# Nanobody design against the ribosomal silencing factor RsfS

The target was the ribosomal silencing factor RsfS from Myxococcia.

Target sequence: MALAAAAAGLDKKAMGVEIIDVAGKVDYADYLVLMTGHADRHVAAIADAVDEALGKQGYHAISIEGLPRGQWVLIDFVDIVVHVFLAETRALYDLDGLWMDAKRVRVPGT

Starting nanobody, numbered sequentially rather than by an antibody scheme: DVQLQESGGGLVQAGGSLRLSCAASGSLRRFLIVGWWRQAPGKEREFVARISFLGGTKLADSVKGRFTISIDSAENTLALQMNRLKPEDTAVYYCFALRAGEYWGQGTQVTVSS

The predicted pose of the binder on its target:
């Protein structure tokens, strides 16, 4: 599931694609999938591609937040949570500092 | 859809202590950041303290050693313990949460008299 979400984002030219293993550290997901777009329309396109790709595999989001604005989209698939950030938003809150030391899953093509 | 409600503010003499609480309508653990900002009259809102979703804490230099931030997961409340209060700590204190956007409480007044 997480690798499929990352692949869908990379296919839409998402930047900063990472998978963070949070199993046992938070109680709401096993993995976070992090991606960045350069514009609000790009963020929205990435988010739509992820939702569509996982939906075709039978994984349906229980919630989607942040559309249509495209500043920060969160897609909750239960076992994973997908974050698609506008680059400026990711920088504004220093988000990379929050998971700098977190365990990563290797993402092919990154 | 997330509501944040602060409590615990009030008037206290310099050197005293206060404990602020923030109740949330949703699980605080689901936010990337939860924390406290404050705004004194005529000043911009400034950072006080925050906890990340992985448990890391950060405090502003002006409050390090005096303030402690914590989450009570059982009660789903964010707390700010404020010790050795100074008049310059006088401000409206806002509970803050970050997840696909910013969420702010209405604020609670803290007044520290000399």
């Amino acid at each position: 599931m997480a690798l499929a979400a990352a692949a869908a984002g990379l296919d839409k030219k998402a930047m900063g694609v990472e998978i963070i293993d949070v199993a046992g550290k938070v109680d709401y997901a096993d993995y976070l999938v992090l991606m960045t777009g350069h514009a609000d329309r790009h963020v929205a396109a990435i988010a739509d591609a992820v939702d569509e790709a996982l939906g075709k595999q039978g994984y349906h989001a229980i919630s989607i937040e942040g559309l249509p604005r495209g500043q920060w989209v969160l897609i909750d698939f239960v076992d994973i949570v997908v974050h698609v950030f506008l680059a400026e938003t990711r920088a504004l809150y220093d988000l990379d500092g929050l998971w700098m030391d977190a365990k990563r899953v290797r993402v092919p093509g990154t | 859809d997330v509501q944040l409600q602060e409590s615990g503010g009030g008037l206290v003499q310099a050197g005293g202590s206060l404990r602020l609480s923030c109740a949330a309508s949703g699980s605080l653990r689901r936010f990337l950041i939860v924390g406290w900002w404050r705004q004194a009259p005529g000043k911009e809102r400034e950072f006080v303290a925050r906890i990340s979703f992985l448990g890391g804490t950060k405090l502003a230099d002006s409050v390090k050693g005096r303030f402690t931030i914590s989450i009570d997961s059982a009660e789903n409340t964010l707390a700010l313990q404020m010790n050795r209060l100074k008049p310059e700590d006088t401000a409206v204190y806002y509970c803050f949460a970050l997840r696909a956007g910013e969420y702010w409480g209405q604020g609670t007044q803290v007044t520290v008299s000399s």

All structures and outcomes here were predicted rather than measured, and real binding may differ.

## 1. R29S

The binder's R29, in CDR1, only grazed the target's Y28. Replacing it with serine decreased predicted affinity. S29 lay loosely against target D27 and Y28. The binder gained a few contacts elsewhere, but its F53 left target L32 and W99, and that lost hydrophobic packing may explain the decline.

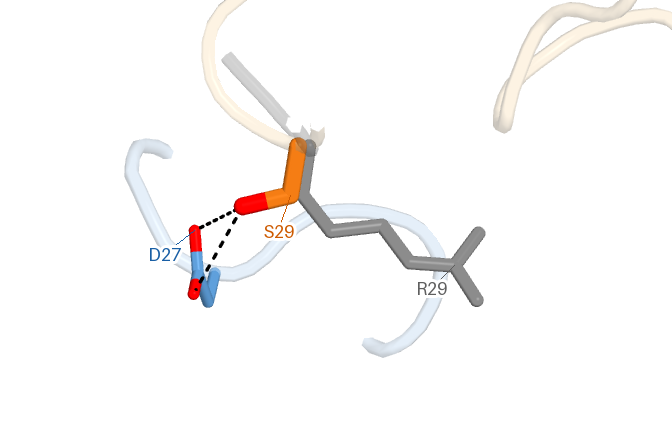
R29S beside target D27, with the old side chain in gray, the new one in orange and target residues in blue. The close-ups each come from a single predicted structure, whose polar contacts are dashed; the text follows the consensus of the predictions, so the two can differ.

## 2. R29S, S52G and G101R

Three marginal binder positions changed: R29 near target Y28, S52 in CDR2 near target L98, and G101 in CDR3 near target W72. The variant outperformed the starting design in silico and became the parent sequence.

S29 hydrogen-bonded to target D27, G52 still only brushed target L98, and R101 found no steady partner. Binder L32 gained packing on target F85, F53 reached target L98, and R50 hydrogen-bonded to the backbone of target Y93. Since R29S alone had been unfavorable, the gain presumably required one or both of the other substitutions.

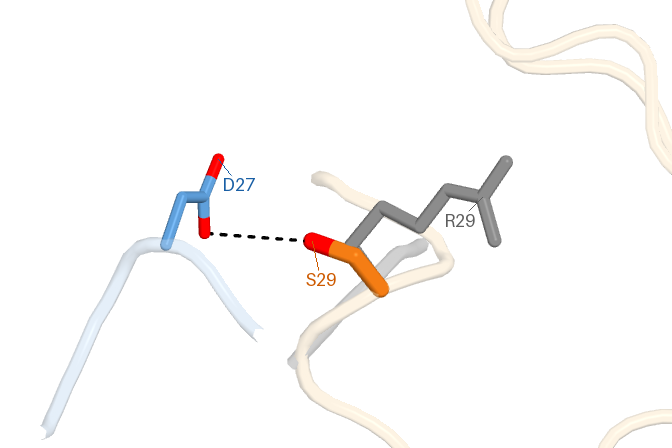
R29S shown with target D27.

## 3. L98V and R99W

In CDR3, binder L98 packed against target W72 and Y93, while R99 formed a salt bridge with E65 and leaned on L74. Predicted affinity decreased sharply, and the variant could not be placed reliably on the target. Valine has less reach than leucine and tryptophan cannot form a salt bridge, so either substitution could have been responsible.

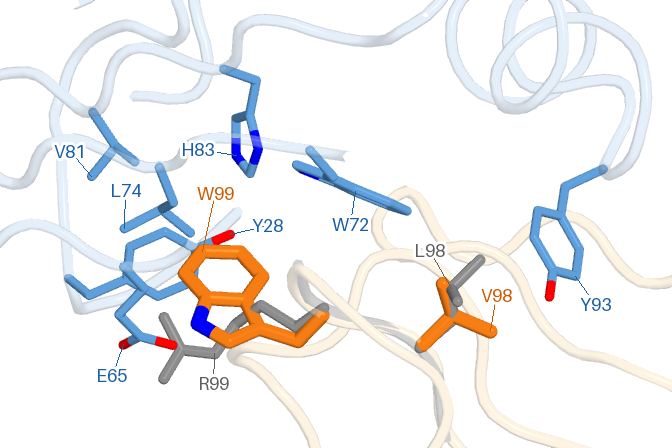
L98V and R99W among target residues including E65, W72, L74 and Y93.

## 4. L54F, L98I and E102Q

Binder L54 in CDR2 rested on target W99, binder L98 lay against W72 and Y93, and binder E102 both packed on and hydrogen-bonded to Y93. This variant underperformed badly in silico, with no dependable binding mode. The substitutions looked conservative, but added bulk, altered branching or the lost charge may each have disturbed the fit.

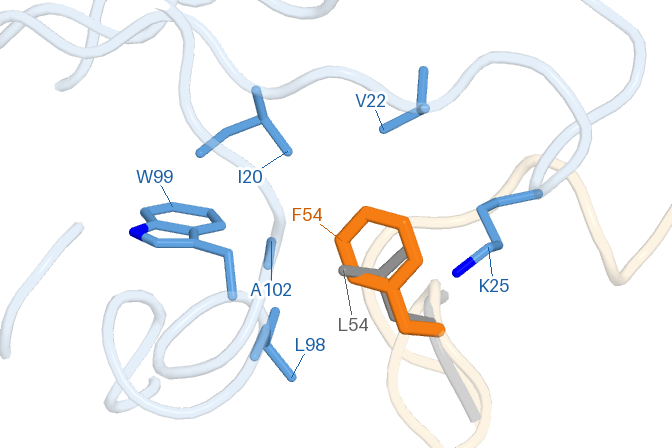
L54F near target V22, L98 and W99, with the variant superimposed on the parent's pose.

## 5. S29Y, G52V and R99W

In the parent sequence, S29 hydrogen-bonded to target D27, G52 sat at the edge of target L98, and R99 engaged target E65 and L74. Predicted affinity fell steeply, and the position of the binder was uncertain. R99W again removed the salt bridge, although the larger side chains at 29 and 52 were also plausible causes.

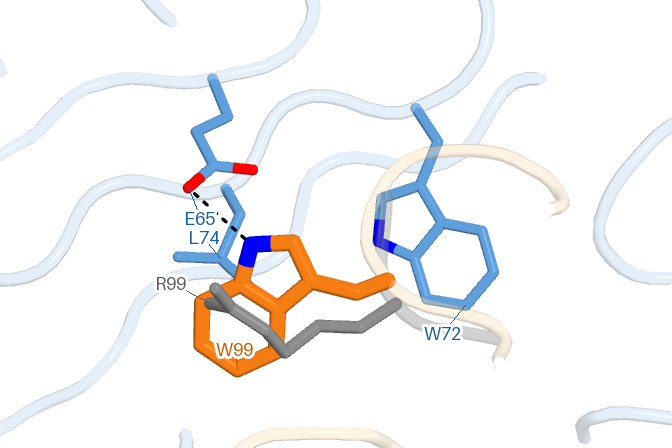
R99W with target E65, W72 and L74.

## 6. I33E, K58E and R101F

Binder I33 in CDR1 packed on target L98, K58 in CDR2 made slight contact with target D94, and R101 had no consistent partner. The variant underperformed the parent sequence by a wide margin in silico.

Neither glutamate held a steady contact, and F101 only skimmed target R69. Binder R99 gained a salt bridge with target D76, but binder L32, R50 and L54 lost contacts with target F85, Y93 and W99, respectively. Placing a charge against a hydrophobic leucine made I33E the likeliest cause, though it was not tested alone.

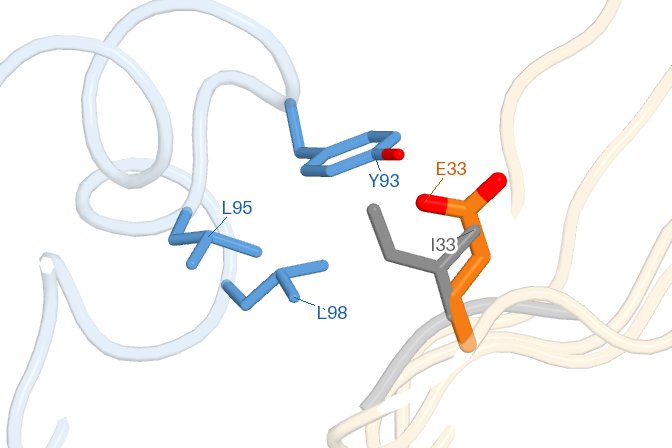
I33E beside target Y93, L95 and L98.

## 7. F96L

Binder F96, at the base of CDR3, packed against target Y93. With leucine there, predicted affinity increased, and F96L was carried forward.

L96 itself made little contact with Y93, but the binder's framework residue W37 now packed on that tyrosine. Binder R50 lost its hydrogen bond to the Y93 backbone and gained packing on target L98. The smaller side chain probably let the target's helix settle closer to the framework.

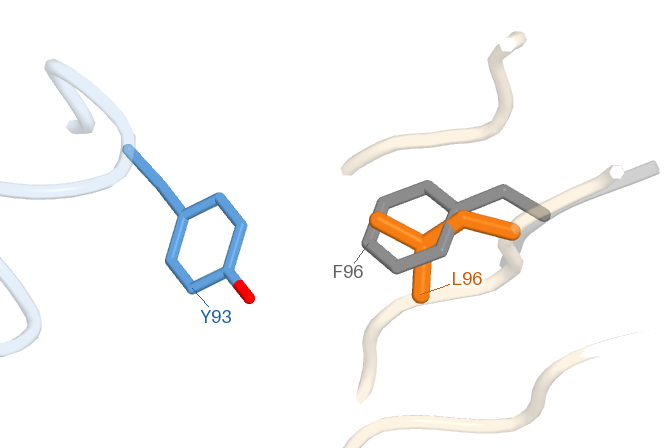
F96L next to target Y93.

## 8. I33L and K58E

Binder I33 lay on target L98, and K58 by now formed a salt bridge with target D94. The variant outperformed its parent in silico, and both substitutions entered the parent sequence.

L33 kept the hydrophobic contact, while E58 put a like charge near D94, which would normally be unfavorable. However, binder R50 took over the salt bridge and regained its hydrogen bond to the Y93 backbone, and L96 packed on Y93. Removing the lysine may have freed D94 for R50, or leucine may have fitted better at 33; the two effects were not separated.

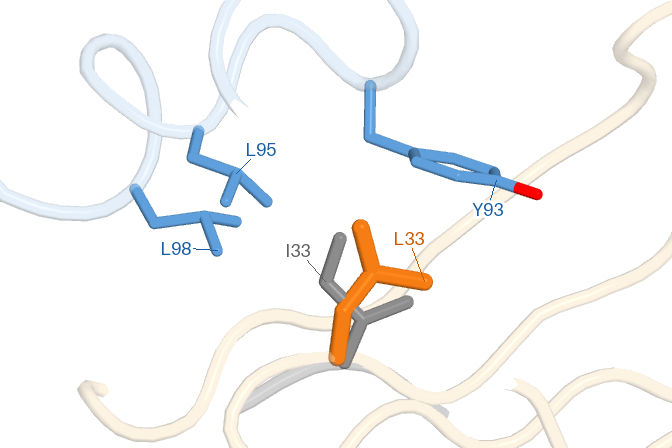
I33L with target Y93, L95 and L98.

## 9. F53D and L98K

Binder F53 in CDR2 sat in a hydrophobic patch formed by target I20, L32, L98 and W99, and binder L98 packed on target W72 and Y93. Predicted affinity dropped drastically, and no credible complex emerged. Both substitutions put charges on nonpolar surfaces, where the cost of shedding water would probably go unrepaid.

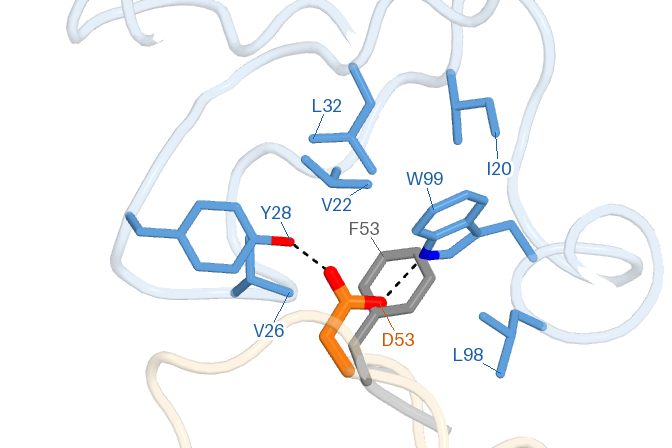
F53D amid target residues including I20, L32, L98 and W99.

## 10. G52D and R101D

Binder G52 and R101 made only glancing contact with target L98 and W72, respectively. With aspartate at both positions, the variant strongly underperformed in silico.

D101 formed a salt bridge with target R69, and D52 pressed on target L98. Meanwhile, binder R50 lost its salt bridge with D94 and its packing on target L98, and L54 left target W99. A carboxylate against the leucine may have displaced CDR2, outweighing the new ion pair.

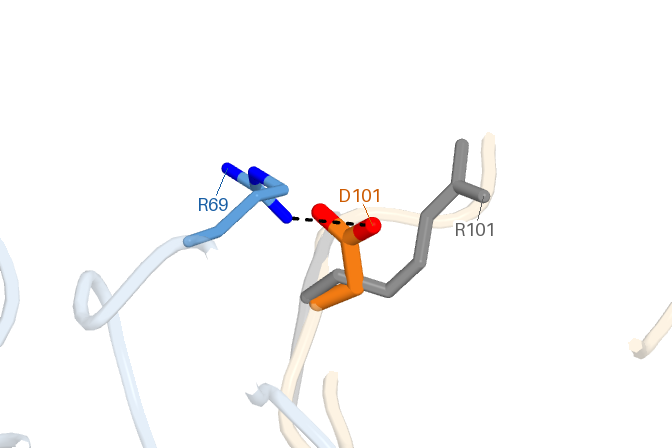
R101D alongside target R69.

## 11. S29A, G52P and E102D

Binder S29 and G52 were lightly in touch with target Y28 and L98, and E102 packed on and hydrogen-bonded to target Y93. A large decrease in predicted affinity followed.

A29 remained peripheral, D102 preserved both interactions with Y93, and binder A100 reached target E65. P52 packed on target L98, but binder R50 lost its own packing there, W37 left Y93 and binder L32 left F85. Proline was the most plausible cause, since it adds bulk and constrains the backbone.

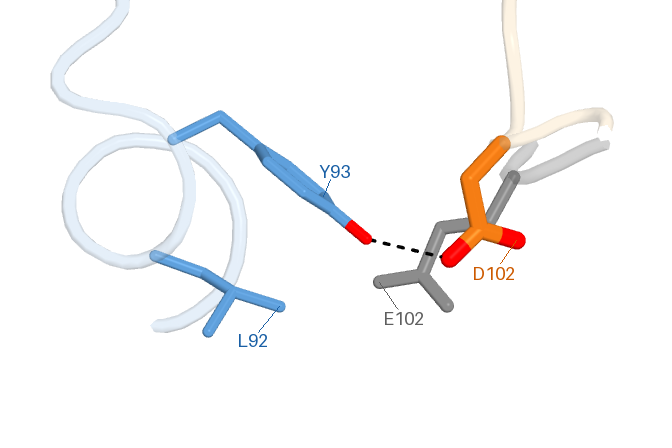
E102D near target L92 and Y93.

## 12. L96Y

Binder L96 packed on target Y93 in the parent sequence. Tyrosine in its place underperformed markedly in silico.

Y96 scarcely reached Y93. Although binder S29 recovered its hydrogen bond to D27, binder W37, R50 and L32 lost their packing on target Y93, L98 and F85. Together with the earlier phenylalanine, this suggested that an aromatic ring at 96 kept Y93 away from W37.

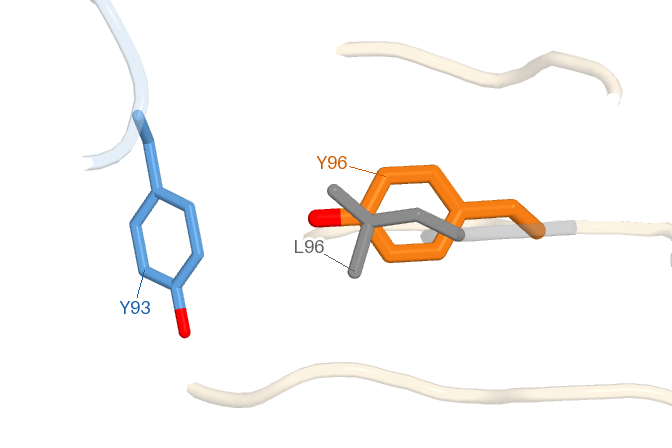
L96Y facing target Y93.

## 13. G52L

Binder G52, having no side chain, made minimal contact with target L98. Leucine at this position decreased predicted affinity substantially.

L52 did pack on target L98, and binder L32 shifted from F85 toward target L98 and W99. Binder R30 gained a hydrogen bond to the Y28 backbone, but Y93 lost both the packing from W37 and the hydrogen bond from R50. This single substitution suggested that bulk at 52 wedged the surfaces out of register, consistent with the valine, aspartate and proline variants.

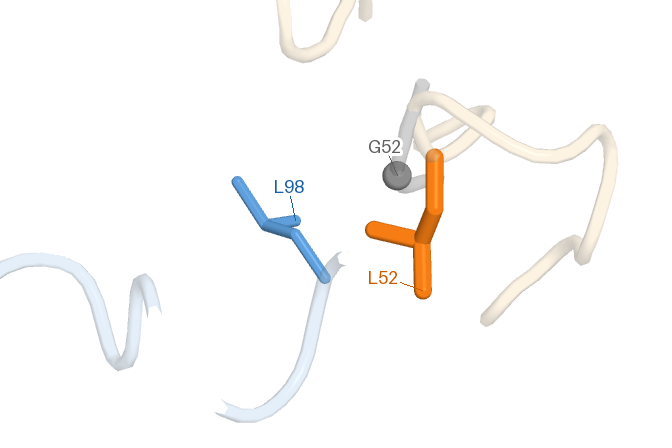
G52L against target L98.

## 14. S29G, L32I and L98V

Binder S29 lay at the fringe of target Y28, binder L32 in CDR1 packed on W72, H83 and F85, and binder L98 spanned W72 and Y93. The variant fell far short of the parent sequence in silico.

G29 stayed marginal, I32 exchanged target H83 for W99, and V98 kept W72 but lost Y93. The β-branched side chains seemed to fit less well than the leucines, although neither was tested alone.

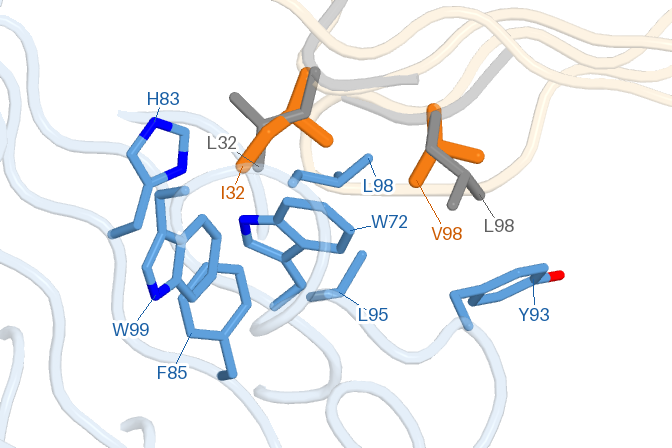
L32I and L98V among target residues including W72, H83, F85, Y93 and W99.

## 15. L32Y and R101I

Binder L32 rested on the target's strand residues W72, H83 and F85, while R101 just brushed W72. Predicted affinity decreased greatly.

Y32 packed on target Y28, W72 and H83 and hydrogen-bonded to H83, but no longer contacted F85. I101 grazed target R69, and binder F53 added target V26. These contacts did not readily explain so large a decline, though tyrosine may have been too big for the leucine's site.

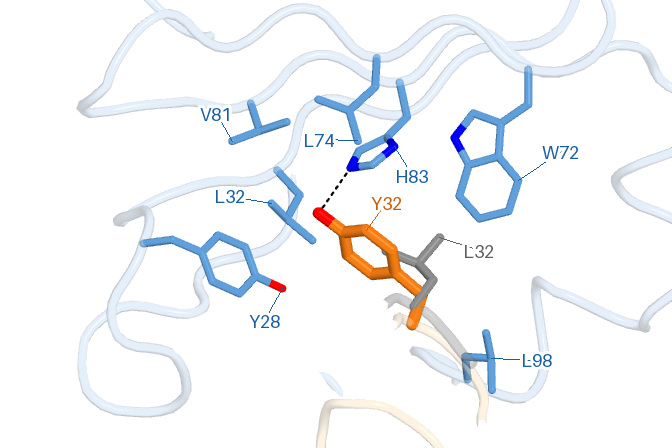
L32Y with target residues including Y28, W72 and H83.

## 16. F53R and L54F

Binder F53 filled the patch of target I20, L32, L98 and W99, with L54 beside it on W99. The variant underperformed severely in silico and had no trustworthy docked position. As with aspartate, a charge at 53 probably suited this patch poorly, but L54F may also have contributed.

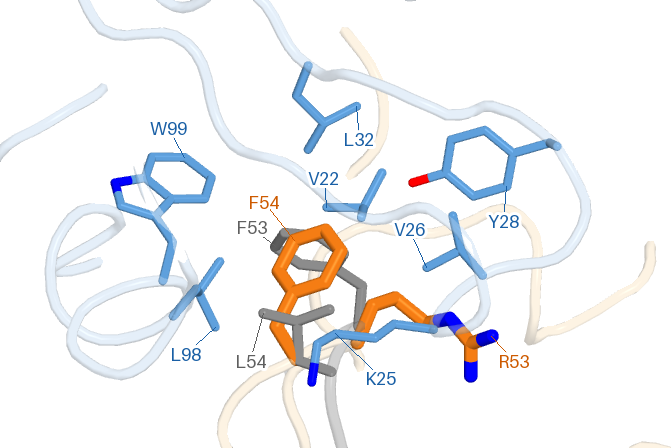
F53R and L54F near target residues including V22, L32, L98 and W99.

## The resulting design

The best design was variant 8, carrying R29S, I33L, S52G, K58E, F96L and G101R. It far outperformed the starting nanobody in silico, and its interface was predicted with confidence.

Final sequence: DVQLQESGGGLVQAGGSLRLSCAASGSLSRFLLVGWWRQAPGKEREFVARIGFLGGTELADSVKGRFTISIDSAENTLALQMNRLKPEDTAVYYCLALRAREYWGQGTQVTVSS

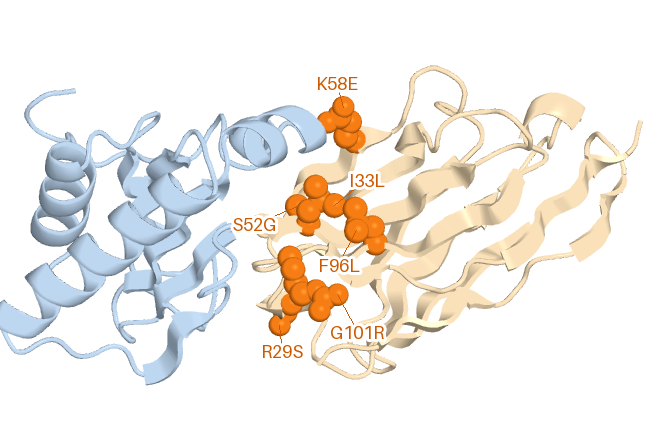
The final complex, with the target in pale blue, the binder in pale orange and the side chains that differ from the start as orange spheres.

## What the predictions favored

The predictions favored a largely hydrophobic interface. Binder F53 covered target I20, L32, L98 and W99, flanked by leucines at 33 and 54. Binder L32 packed on target W72, H83 and F85, and binder L98 bridged W72 and Y93. Leucine rather than an aromatic residue at 96 let binder W37 reach Y93, and glycine at 52 appeared to leave room for target L98.

Polar side chains completed the site. Binder R50 paired with target D94 and hydrogen-bonded to the backbone of Y93 and D94, R99 paired with E65, and E102 hydrogen-bonded to Y93. Binder R30 packed on target Y28, while positions 29 and 101 stayed peripheral.

The clearest things to avoid were a bulky side chain at binder position 52 and an aromatic ring at 96, both supported by single substitutions. Charges at 33, 53 or 98, replacements for the leucines at 32 and 98, and tryptophan at 99 also appeared unfavorable, though only in combined variants. New contacts did not raise predicted affinity when they came at the expense of those around target Y93 and L98.